The target is a segment of delta-aminolevulinic acid dehydratase, an enzyme of heme and chlorophyll biosynthesis. The site lies on a helical surface that mixes leucines with acidic and polar residues, and it extends into a neighboring loop. The binder is a 122-residue nanobody, numbered sequentially along its chain. All structures and binding outcomes here are computed by a model, and none is measured.

Target sequence: MAQANYKEALLEAQLDEDEGADILMVKPAMPYLDIIKGLKDQSNLPIAAYHVSGEYAMLKAAAMNGWLDEKAVVLEALMSIRRAGASVILTYYAKQAAKWLQE

Starting nanobody: QVQLAESGGGLVQAGGSLRLSCAASGRTSSLKSMGWFRQAPGKERDFVAGIIIEYGAAYYADSVKGRFTITRDNYKNTLYLQMDSLKPEDTAVYYCKGKLYDSSRGSYIRVWGQGTLVTVSS

Structure prediction before any mutation:
């Protein structure tokens, strides 16, 4: 997906849909919340967003150094992705986030 | 409601050209994108070319890139497909498609024309 061009991302997604895609994908998730929203506003297809290993590593490292409240920032990040329009979030935090949301 | 009507199909020799038209009528301001699909006998309907109306931006299947050109006349609400360097494998019924937002369903819907036959002889 072209990182700098919003219109190109929407064109590529519309092409994928017209060629029979069942799901639209955005990777990485946090830098591209605007693209997730744009896809939600042009398509009925579910949107999968990848909270990628680099995004995971940054949160993990900051939390291990005591700079951030890990639970708070992870849930905030996942909520931001969901609010932008993602139906599915692929994240290294999936298991941990499920536990936190039950608390 | 939006209705689509294709025209311009016919018989042409390989290497030749045709221009297809798709006239849109009704609530055409609700259209978000339009495109062309084709269906050869015994095959599934395949994407050919599309345009996102807001941006005027065209996109194409790899099999037709460089040979086909999609355009739209916003004033006439007519979509065109210029088909050059036609090959026998381009033989199919060509369908015009529109995508529009249906507020009563809260979702996008697709509308199709009835199709126009293109036959490319060798």
């Amino acid at each position: 997906m072209a990182q700098a061009n919003y219109k190109e991302a929407l064109l590529e997604a519309q092409l994928d849909e017209d060629e029979g895609a069942d799901i639209l994908m955005v990777k990485p998730a946090m830098p591209y919340l605007d693209i997730i929203k744009g896809l939600k506003d042009q398509s009925n297809l579910p949107i999968a967003a990848y909270h990628v290993s680099g995004e995971y590593a940054m949160l993990k490292a900051a939390a291990m150094n005591g700079w951030l409240d890990e639970k708070a920032v992870v849930l905030e990040a996942l909520m931001s992705i969901r609010r932008a329009g993602a139906s599915v979030i692929l994240t290294y935090y999936a298991k941990q986030a499920a536990k936190w949301l039950q608390e | 409601q939006v209705q689509l009507a294709e025209s311009g199909g016919g018989l042409v020799q390989a290497g030749g050209s045709l221009r297809l038209s798709c006239a849109a009528s009704g609530r055409t301001s609700s259209l978000k994108s339009m495109g062309w699909f084709r269906q050869a006998p015994g095959k599934e309907r395949d994407f050919v070319a599309g345009i996102i109306i807001e941006y005027g931006a065209a996109y194409y299947a790899d099999s037709v890139k460089g040979r086909f050109t999609i355009t739209r006349d916003n004033y006439k609400n007519t979509l065109y497909l210029q088909m050059d360097s036609l090959k026998p494998e381009d033989t199919a019924v060509y369908y015009c498609k529109g995508k529009l937002y249906d507020s009563s369903r809260g979702s996008y819907i697709r509308v199709w024309g009835q199709g126009t036959l293109v036959t490319v002889s060798s």

In the starting complex, the binder's CDR2 covers target K7, L10, L11, Q14 and L15, while framework residues F37 and F47 lie against target L15, D18 and E19. In CDR3, K97 and K99 form salt bridges with target D18 and E17, respectively, and Y108 reaches the target stretch from D41 to N44.

Each candidate carries mutations in the binder and is compared with the template, the best design so far. Mutations carry forward only when a candidate becomes the template.

## Candidate 1: Y108S

Per the model, binding after Y108S moves sharply downward relative to the template. In CDR3, Y108 lies along target D41 to N44, hydrogen-bonds to the D41 backbone, and bonds to N44 through its own backbone. The serine variant cannot be placed reliably. Serine keeps a hydroxyl but probably lacks the reach and surface to span this stretch.

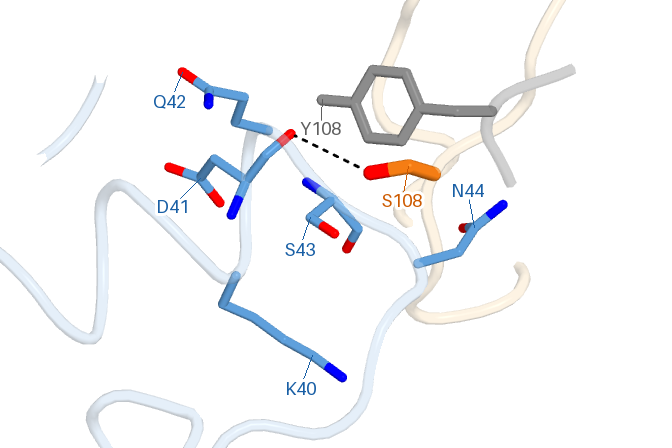
Y108S beside target K40 to N44, with the old side chain gray, the new one orange and target residues blue. Each close-up shows one of several predicted models, with close polar atoms joined by dashes; the text follows the consensus of the predictions, so the two can differ.

## Candidate 2: Y55F

Variant Y55F is predicted to be strongly affinity-lowering. In CDR2, Y55 rests against target K7 and L10, and the variant has no dependable binding geometry. The mutation removes only a hydroxyl with no identified hydrogen bond to the target, so the contacts do not explain the loss.

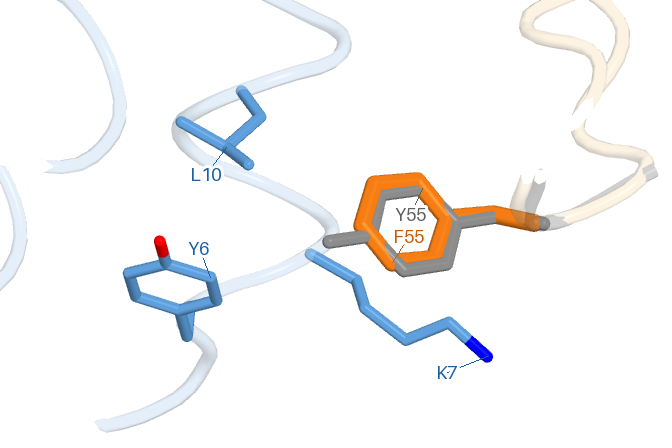
Y55F, overlaid on the earlier pose, near target Y6, K7 and L10.

## Candidate 3: Y108I

Modelled binding by the Y108I variant trails the template by a wide margin. The tyrosine's contacts with target D41 to N44 give way to an uncertain arrangement. Isoleucine offers neither a flat ring nor a hydroxyl, which suggests that hydrophobic bulk is not enough on this polar patch.

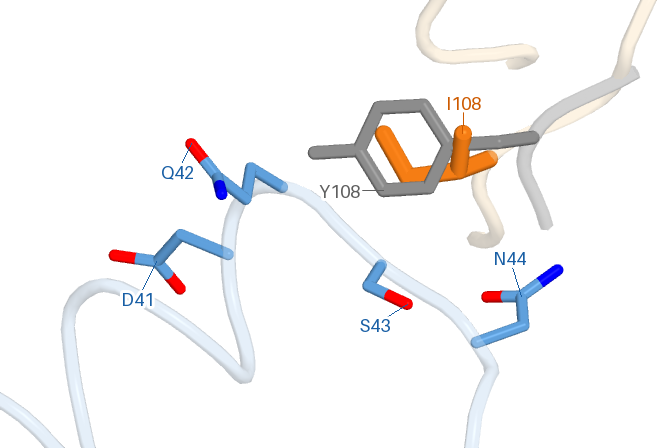
Y108I beside target D41, Q42, S43 and N44.

## Candidate 4: Y59F

The Y59F variant is expected to lose much of its affinity. In CDR2, Y59 lies across target L11, Q14 and L15 and hydrogen-bonds to D18. With phenylalanine, the model settles on no clear complex. Because the ring remains, the likely cause is loss of the hydroxyl's bond to D18.

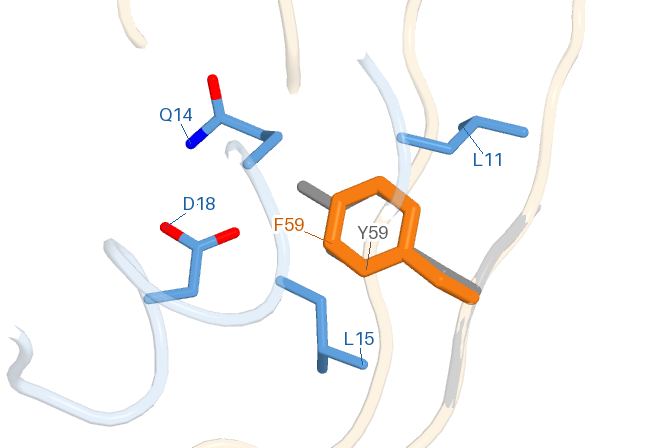
Y59F, overlaid on the earlier pose, near target L11, Q14, L15 and D18.

## Candidate 5: Y55F+S107E

Per the model, binding after Y55F+S107E moves upward, and this candidate becomes the template. F55 meets target K7 and L10 as the tyrosine does, and E107 in CDR3 only grazes target N44, as the serine does. Since Y55F alone fares poorly, glutamate makes the difference when F55 is present, although the contacts do not show how. S107E is not tested alone, so any benefit from F55 is unknown.

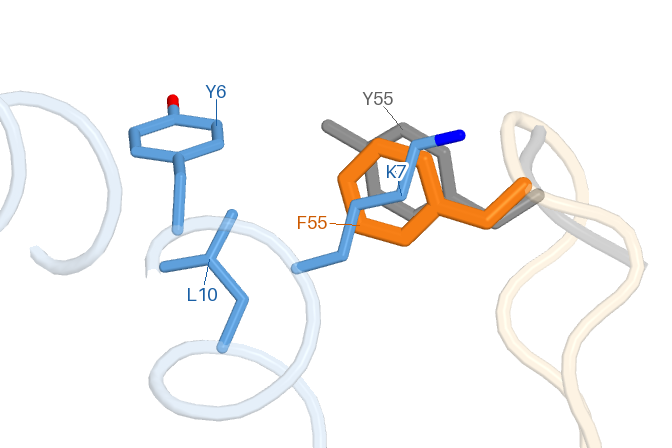
Y55F near target Y6, K7 and L10.

## Candidate 6: I52L

Variant I52L is predicted to be affinity-preserving, and the template keeps isoleucine. In CDR2, I52 sits against target L11 and Q14, and leucine holds these contacts while also reaching L10. Aliphatic side chains of this size appear to suit the leucine-rich surface about equally.

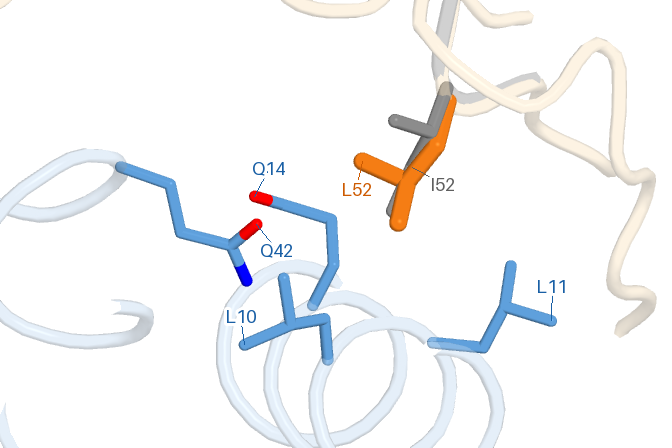
I52L among target L10, L11, Q14 and Q42.

## Candidate 7: K99R+E107T

Computed binding by the K99R+E107T variant falls far behind the template. Binder K99 pairs with target E17 and hydrogen-bonds to Q14 and the Q42 backbone, whereas E107 only brushes N44. The variant's placement is unresolved. Arginine keeps the charge and might fit this polar junction less well, but the paired mutations leave the cause open.

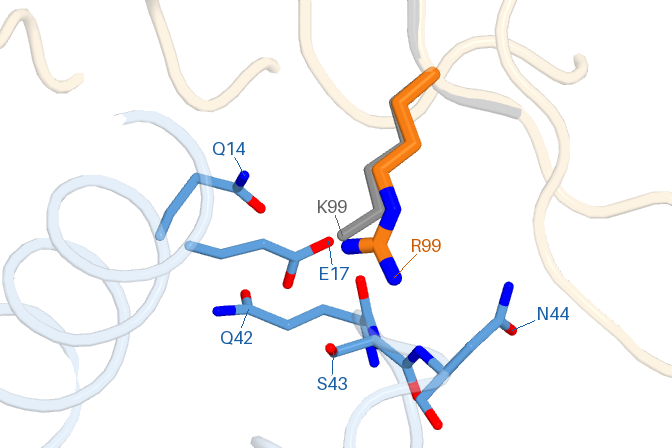
K99R, overlaid on the earlier pose, near target Q14, E17 and Q42 to N44.

## Candidate 8: E107T

The E107T variant is expected to lose affinity sharply. Glutamate's marginal contact with target N44 cannot explain why the threonine variant has no reliable placement. With F55 present, both serine and threonine fare poorly here, perhaps through an effect on CDR3 shape or overall charge. E107T alone could account for the preceding result, so K99R remains unjudged.

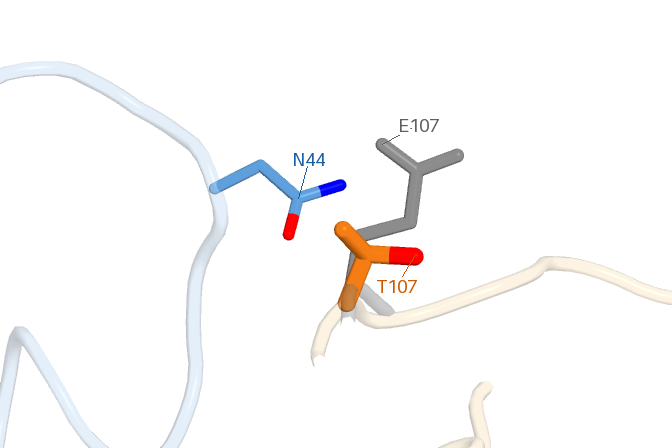
E107T, overlaid on the earlier pose, near target N44.

## Candidate 9: K32H

Per the model, binding after K32H moves upward, making this candidate the template. In CDR1, K32 has no persistent target contact, whereas histidine rests against target Q42 and hydrogen-bonds to it. Binder Y108 meanwhile gives up a hydrogen bond to the Q42 backbone and its packing against N44. The compact polar ring suits a glutamine partner, and its new contacts apparently outweigh those losses.

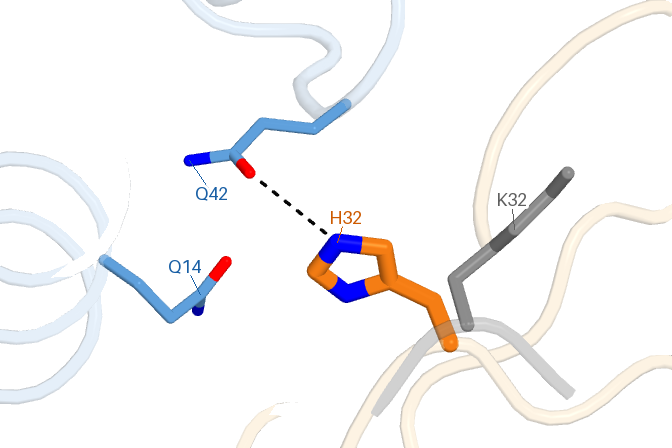
K32H near target Q14 and Q42.

## Candidate 10: Y59R

Variant Y59R is predicted to be strongly affinity-lowering. Arginine could in principle pair with target D18, yet no convincing complex emerges. A flexible, charged side chain is probably a poor substitute for a ring that covers target L11 and L15 while presenting a hydroxyl to D18.

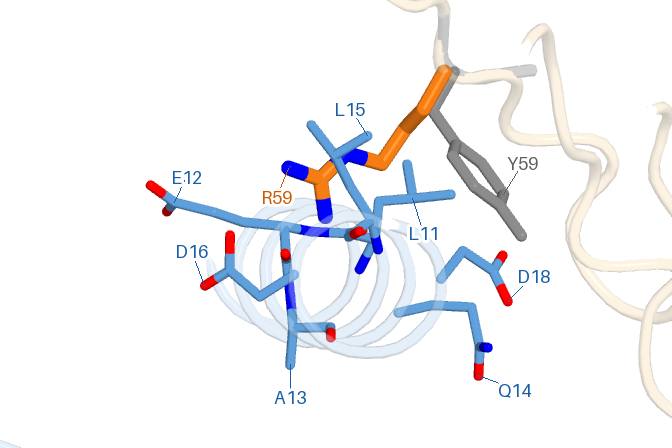
Y59R, overlaid on the earlier pose, near target L11 to D16 and D18.

## Candidate 11: A57V+Y59R

Modelled binding by the A57V+Y59R variant is much weaker than that of the template. In CDR2, A57 touches target L11 beside the patch covered by Y59, and the variant's contacts cannot be assigned with confidence. The larger valine does not rescue Y59R, and its own effect cannot be separated.

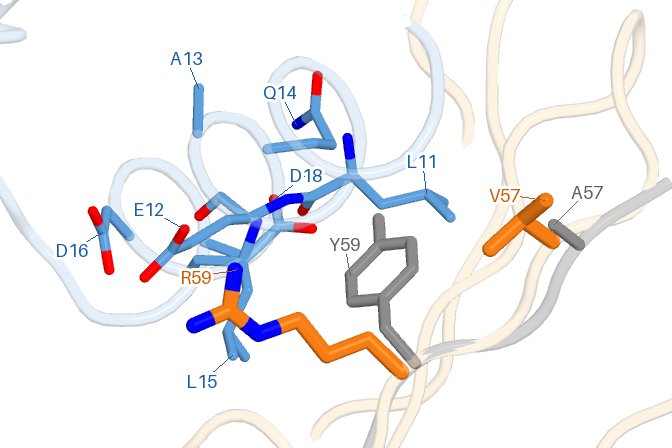
A57V+Y59R, overlaid on the earlier pose, near target L11 to D16 and D18.

## Candidate 12: Y108K

The Y108K variant is expected to lose a large share of its affinity. The template's Y108 lies against target D41, Q42 and S43, and the lysine variant finds no well-defined position. Lysine has length and a charge complementary to D41, but these seem not to replace the rigid ring and its hydroxyl.

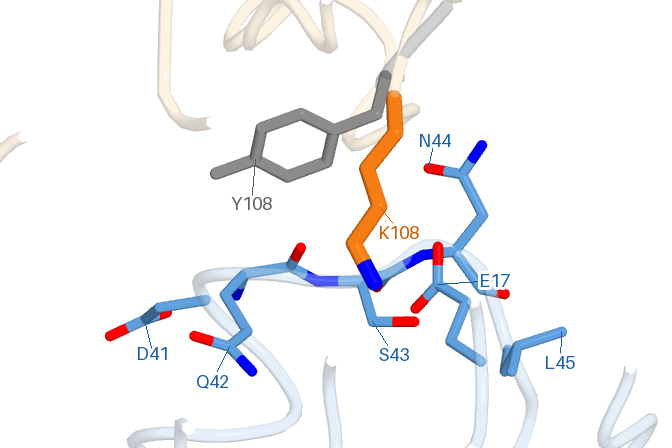
Y108K, overlaid on the earlier pose, near target E17 and D41 to L45.

## Candidate 13: S33D

Per the model, binding after S33D moves steeply downward. In CDR1, S33 lightly touches target Q14, and aspartate makes no lasting target contact. So small a change in contacts does not explain the drop, though a new negative charge may be unfavorable near this acidic site.

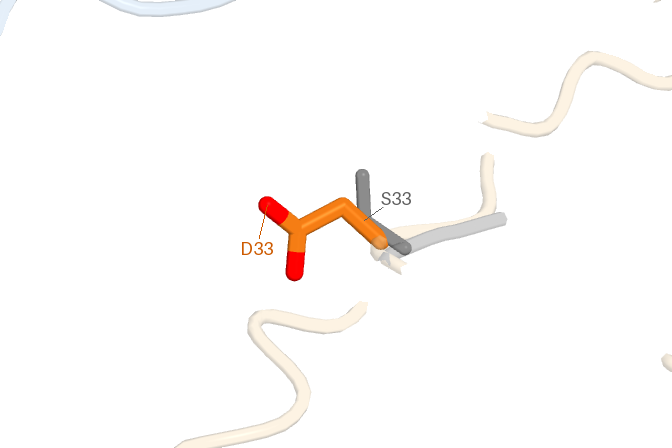
S33D, with the old binder overlaid on the new pose and no target residue close enough to be drawn.

## Candidate 14: F55L+Y108D

Variant F55L+Y108D is predicted to be strongly affinity-lowering. L55 keeps target L10 but loses K7. D108 contacts S43 and N44 and hydrogen-bonds to the N44 backbone, but it leaves D41 and Q42 and sits near the like charge of target E17. Binder G106 gains a backbone hydrogen bond to N44, while H32 loses its bond to Q42. Repulsion and reduced packing are both plausible causes, and neither mutation is isolated.

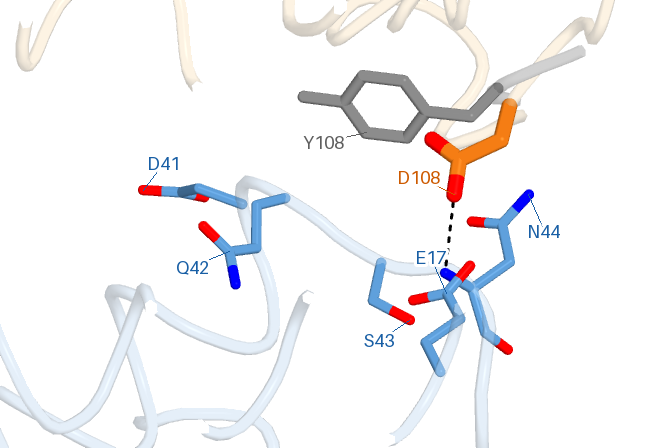
Y108D near target E17 and D41 to N44.

## Candidate 15: I52A

Computed binding by the I52A variant trails the template heavily. Alanine only skims target L11 and Q14, against which isoleucine fits closely. The hydrogen bonds from binder H32 to target Q42 and from K99 to Q14 also disappear. Given that leucine is tolerated, bulk at this position probably both covers the helix and steadies nearby polar contacts.

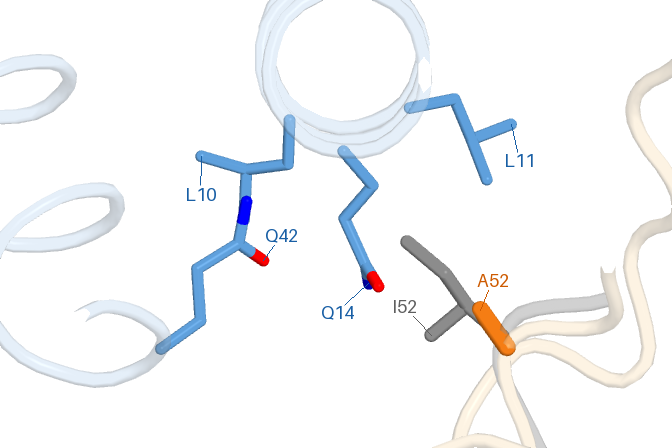
I52A among target L10, L11, Q14 and Q42.

## Candidate 16: H32L

The H32L variant is expected to lose affinity. Leucine cannot form histidine's hydrogen bond to target Q42 and makes no consistent target contact. Binder Y108 recovers its bond to the Q42 backbone and its packing against N44, without making up the loss. This mirrors K32H and supports the inference that histidine's contact with Q42 is the more valuable arrangement.

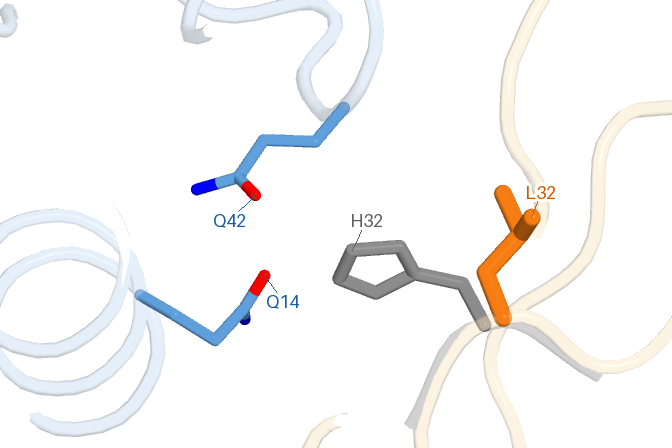
H32L near target Q14 and Q42.

## Candidate 17: F55I+Y108T

Per the model, binding after F55I+Y108T moves far downward. The mutations replace the rings that meet target K7 and L10 and target D41 to S43 with smaller, branched side chains, and the resulting complex is poorly defined. The outcome agrees with other replacements of Y108, but the share due to F55I is unknown.

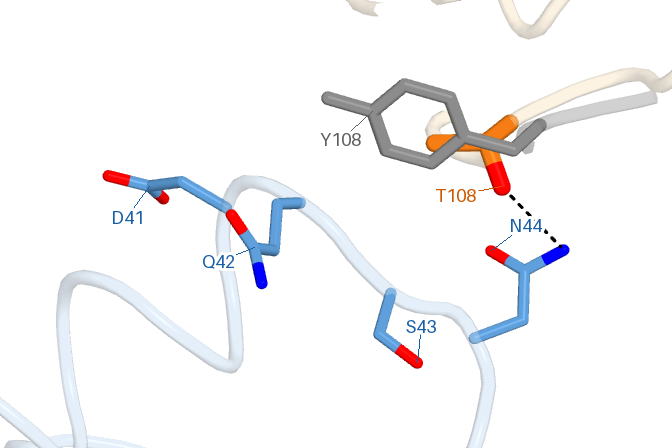
Y108T beside target D41, Q42, S43 and N44.

## Candidate 18: Y59A

Variant Y59A is predicted to be strongly affinity-lowering, with no trustworthy bound arrangement. Alanine removes both the ring that covers target L11, Q14 and L15 and the hydroxyl that bonds to D18, probably leaving this part of the helix unsupported.

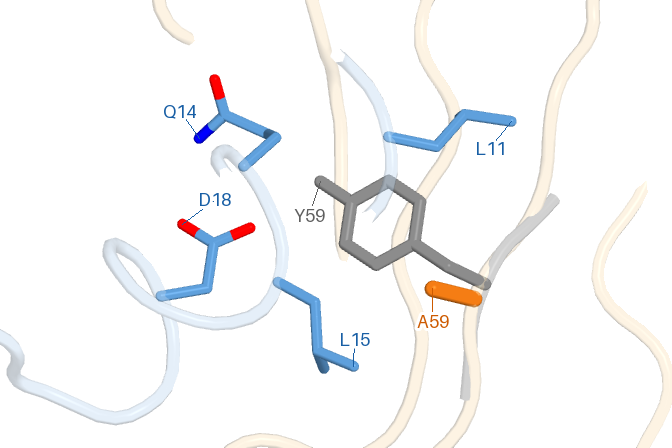
Y59A, overlaid on the earlier pose, near target L11, Q14, L15 and D18.

## Candidate 19: Y59W

Modelled binding by the Y59W variant falls well short of the template, and its orientation on the target is uncertain. Tryptophan is aromatic and can donate a hydrogen bond, but it is bulkier and places its donor differently. Together with the other replacements, this suggests that target L11, L15 and D18 call for tyrosine's particular geometry.

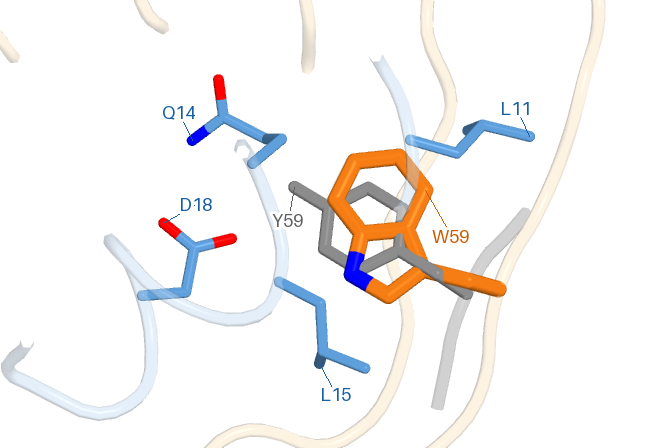
Y59W near target L11, Q14, L15 and D18.

## Final design and target preferences

The best design overall carries K32H+Y55F+S107E. It is predicted to bind far better than the starting nanobody, and its interface is modelled with moderate confidence.

Final nanobody: QVQLAESGGGLVQAGGSLRLSCAASGRTSSLHSMGWFRQAPGKERDFVAGIIIEFGAAYYADSVKGRFTITRDNYKNTLYLQMDSLKPEDTAVYYCKGKLYDSSRGEYIRVWGQGTLVTVSS

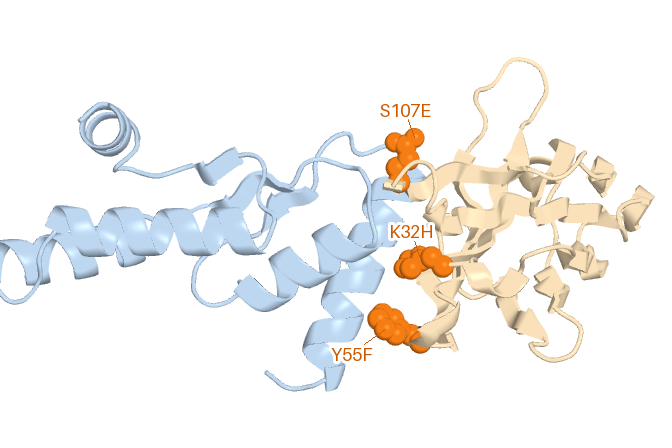
The final complex, with the target pale blue, the binder pale orange and the side chains that differ from the start as orange spheres.

The predictions favor tyrosine at binder position 59, covering the target's leucines and bonding to D18, and at 108, spanning D41 to S43. They also favor isoleucine or leucine at 52 against target L11 and Q14, and histidine at 32 to engage Q42. Phenylalanine at 55 meets target K7 and L10 but fares well only alongside E107, whose contribution the contacts do not explain. Binder K97 and K99 complement the acidic D18 and E17, and F37, F47 and A57 add packing, although none of these is tested individually.

The predictions disfavor every tested replacement of Y59 or Y108, even those that keep a ring or a hydroxyl. They likewise argue against alanine at 52, leucine at 32, threonine at 107 and aspartate at 33, and they suggest caution with negative charge close to target E17.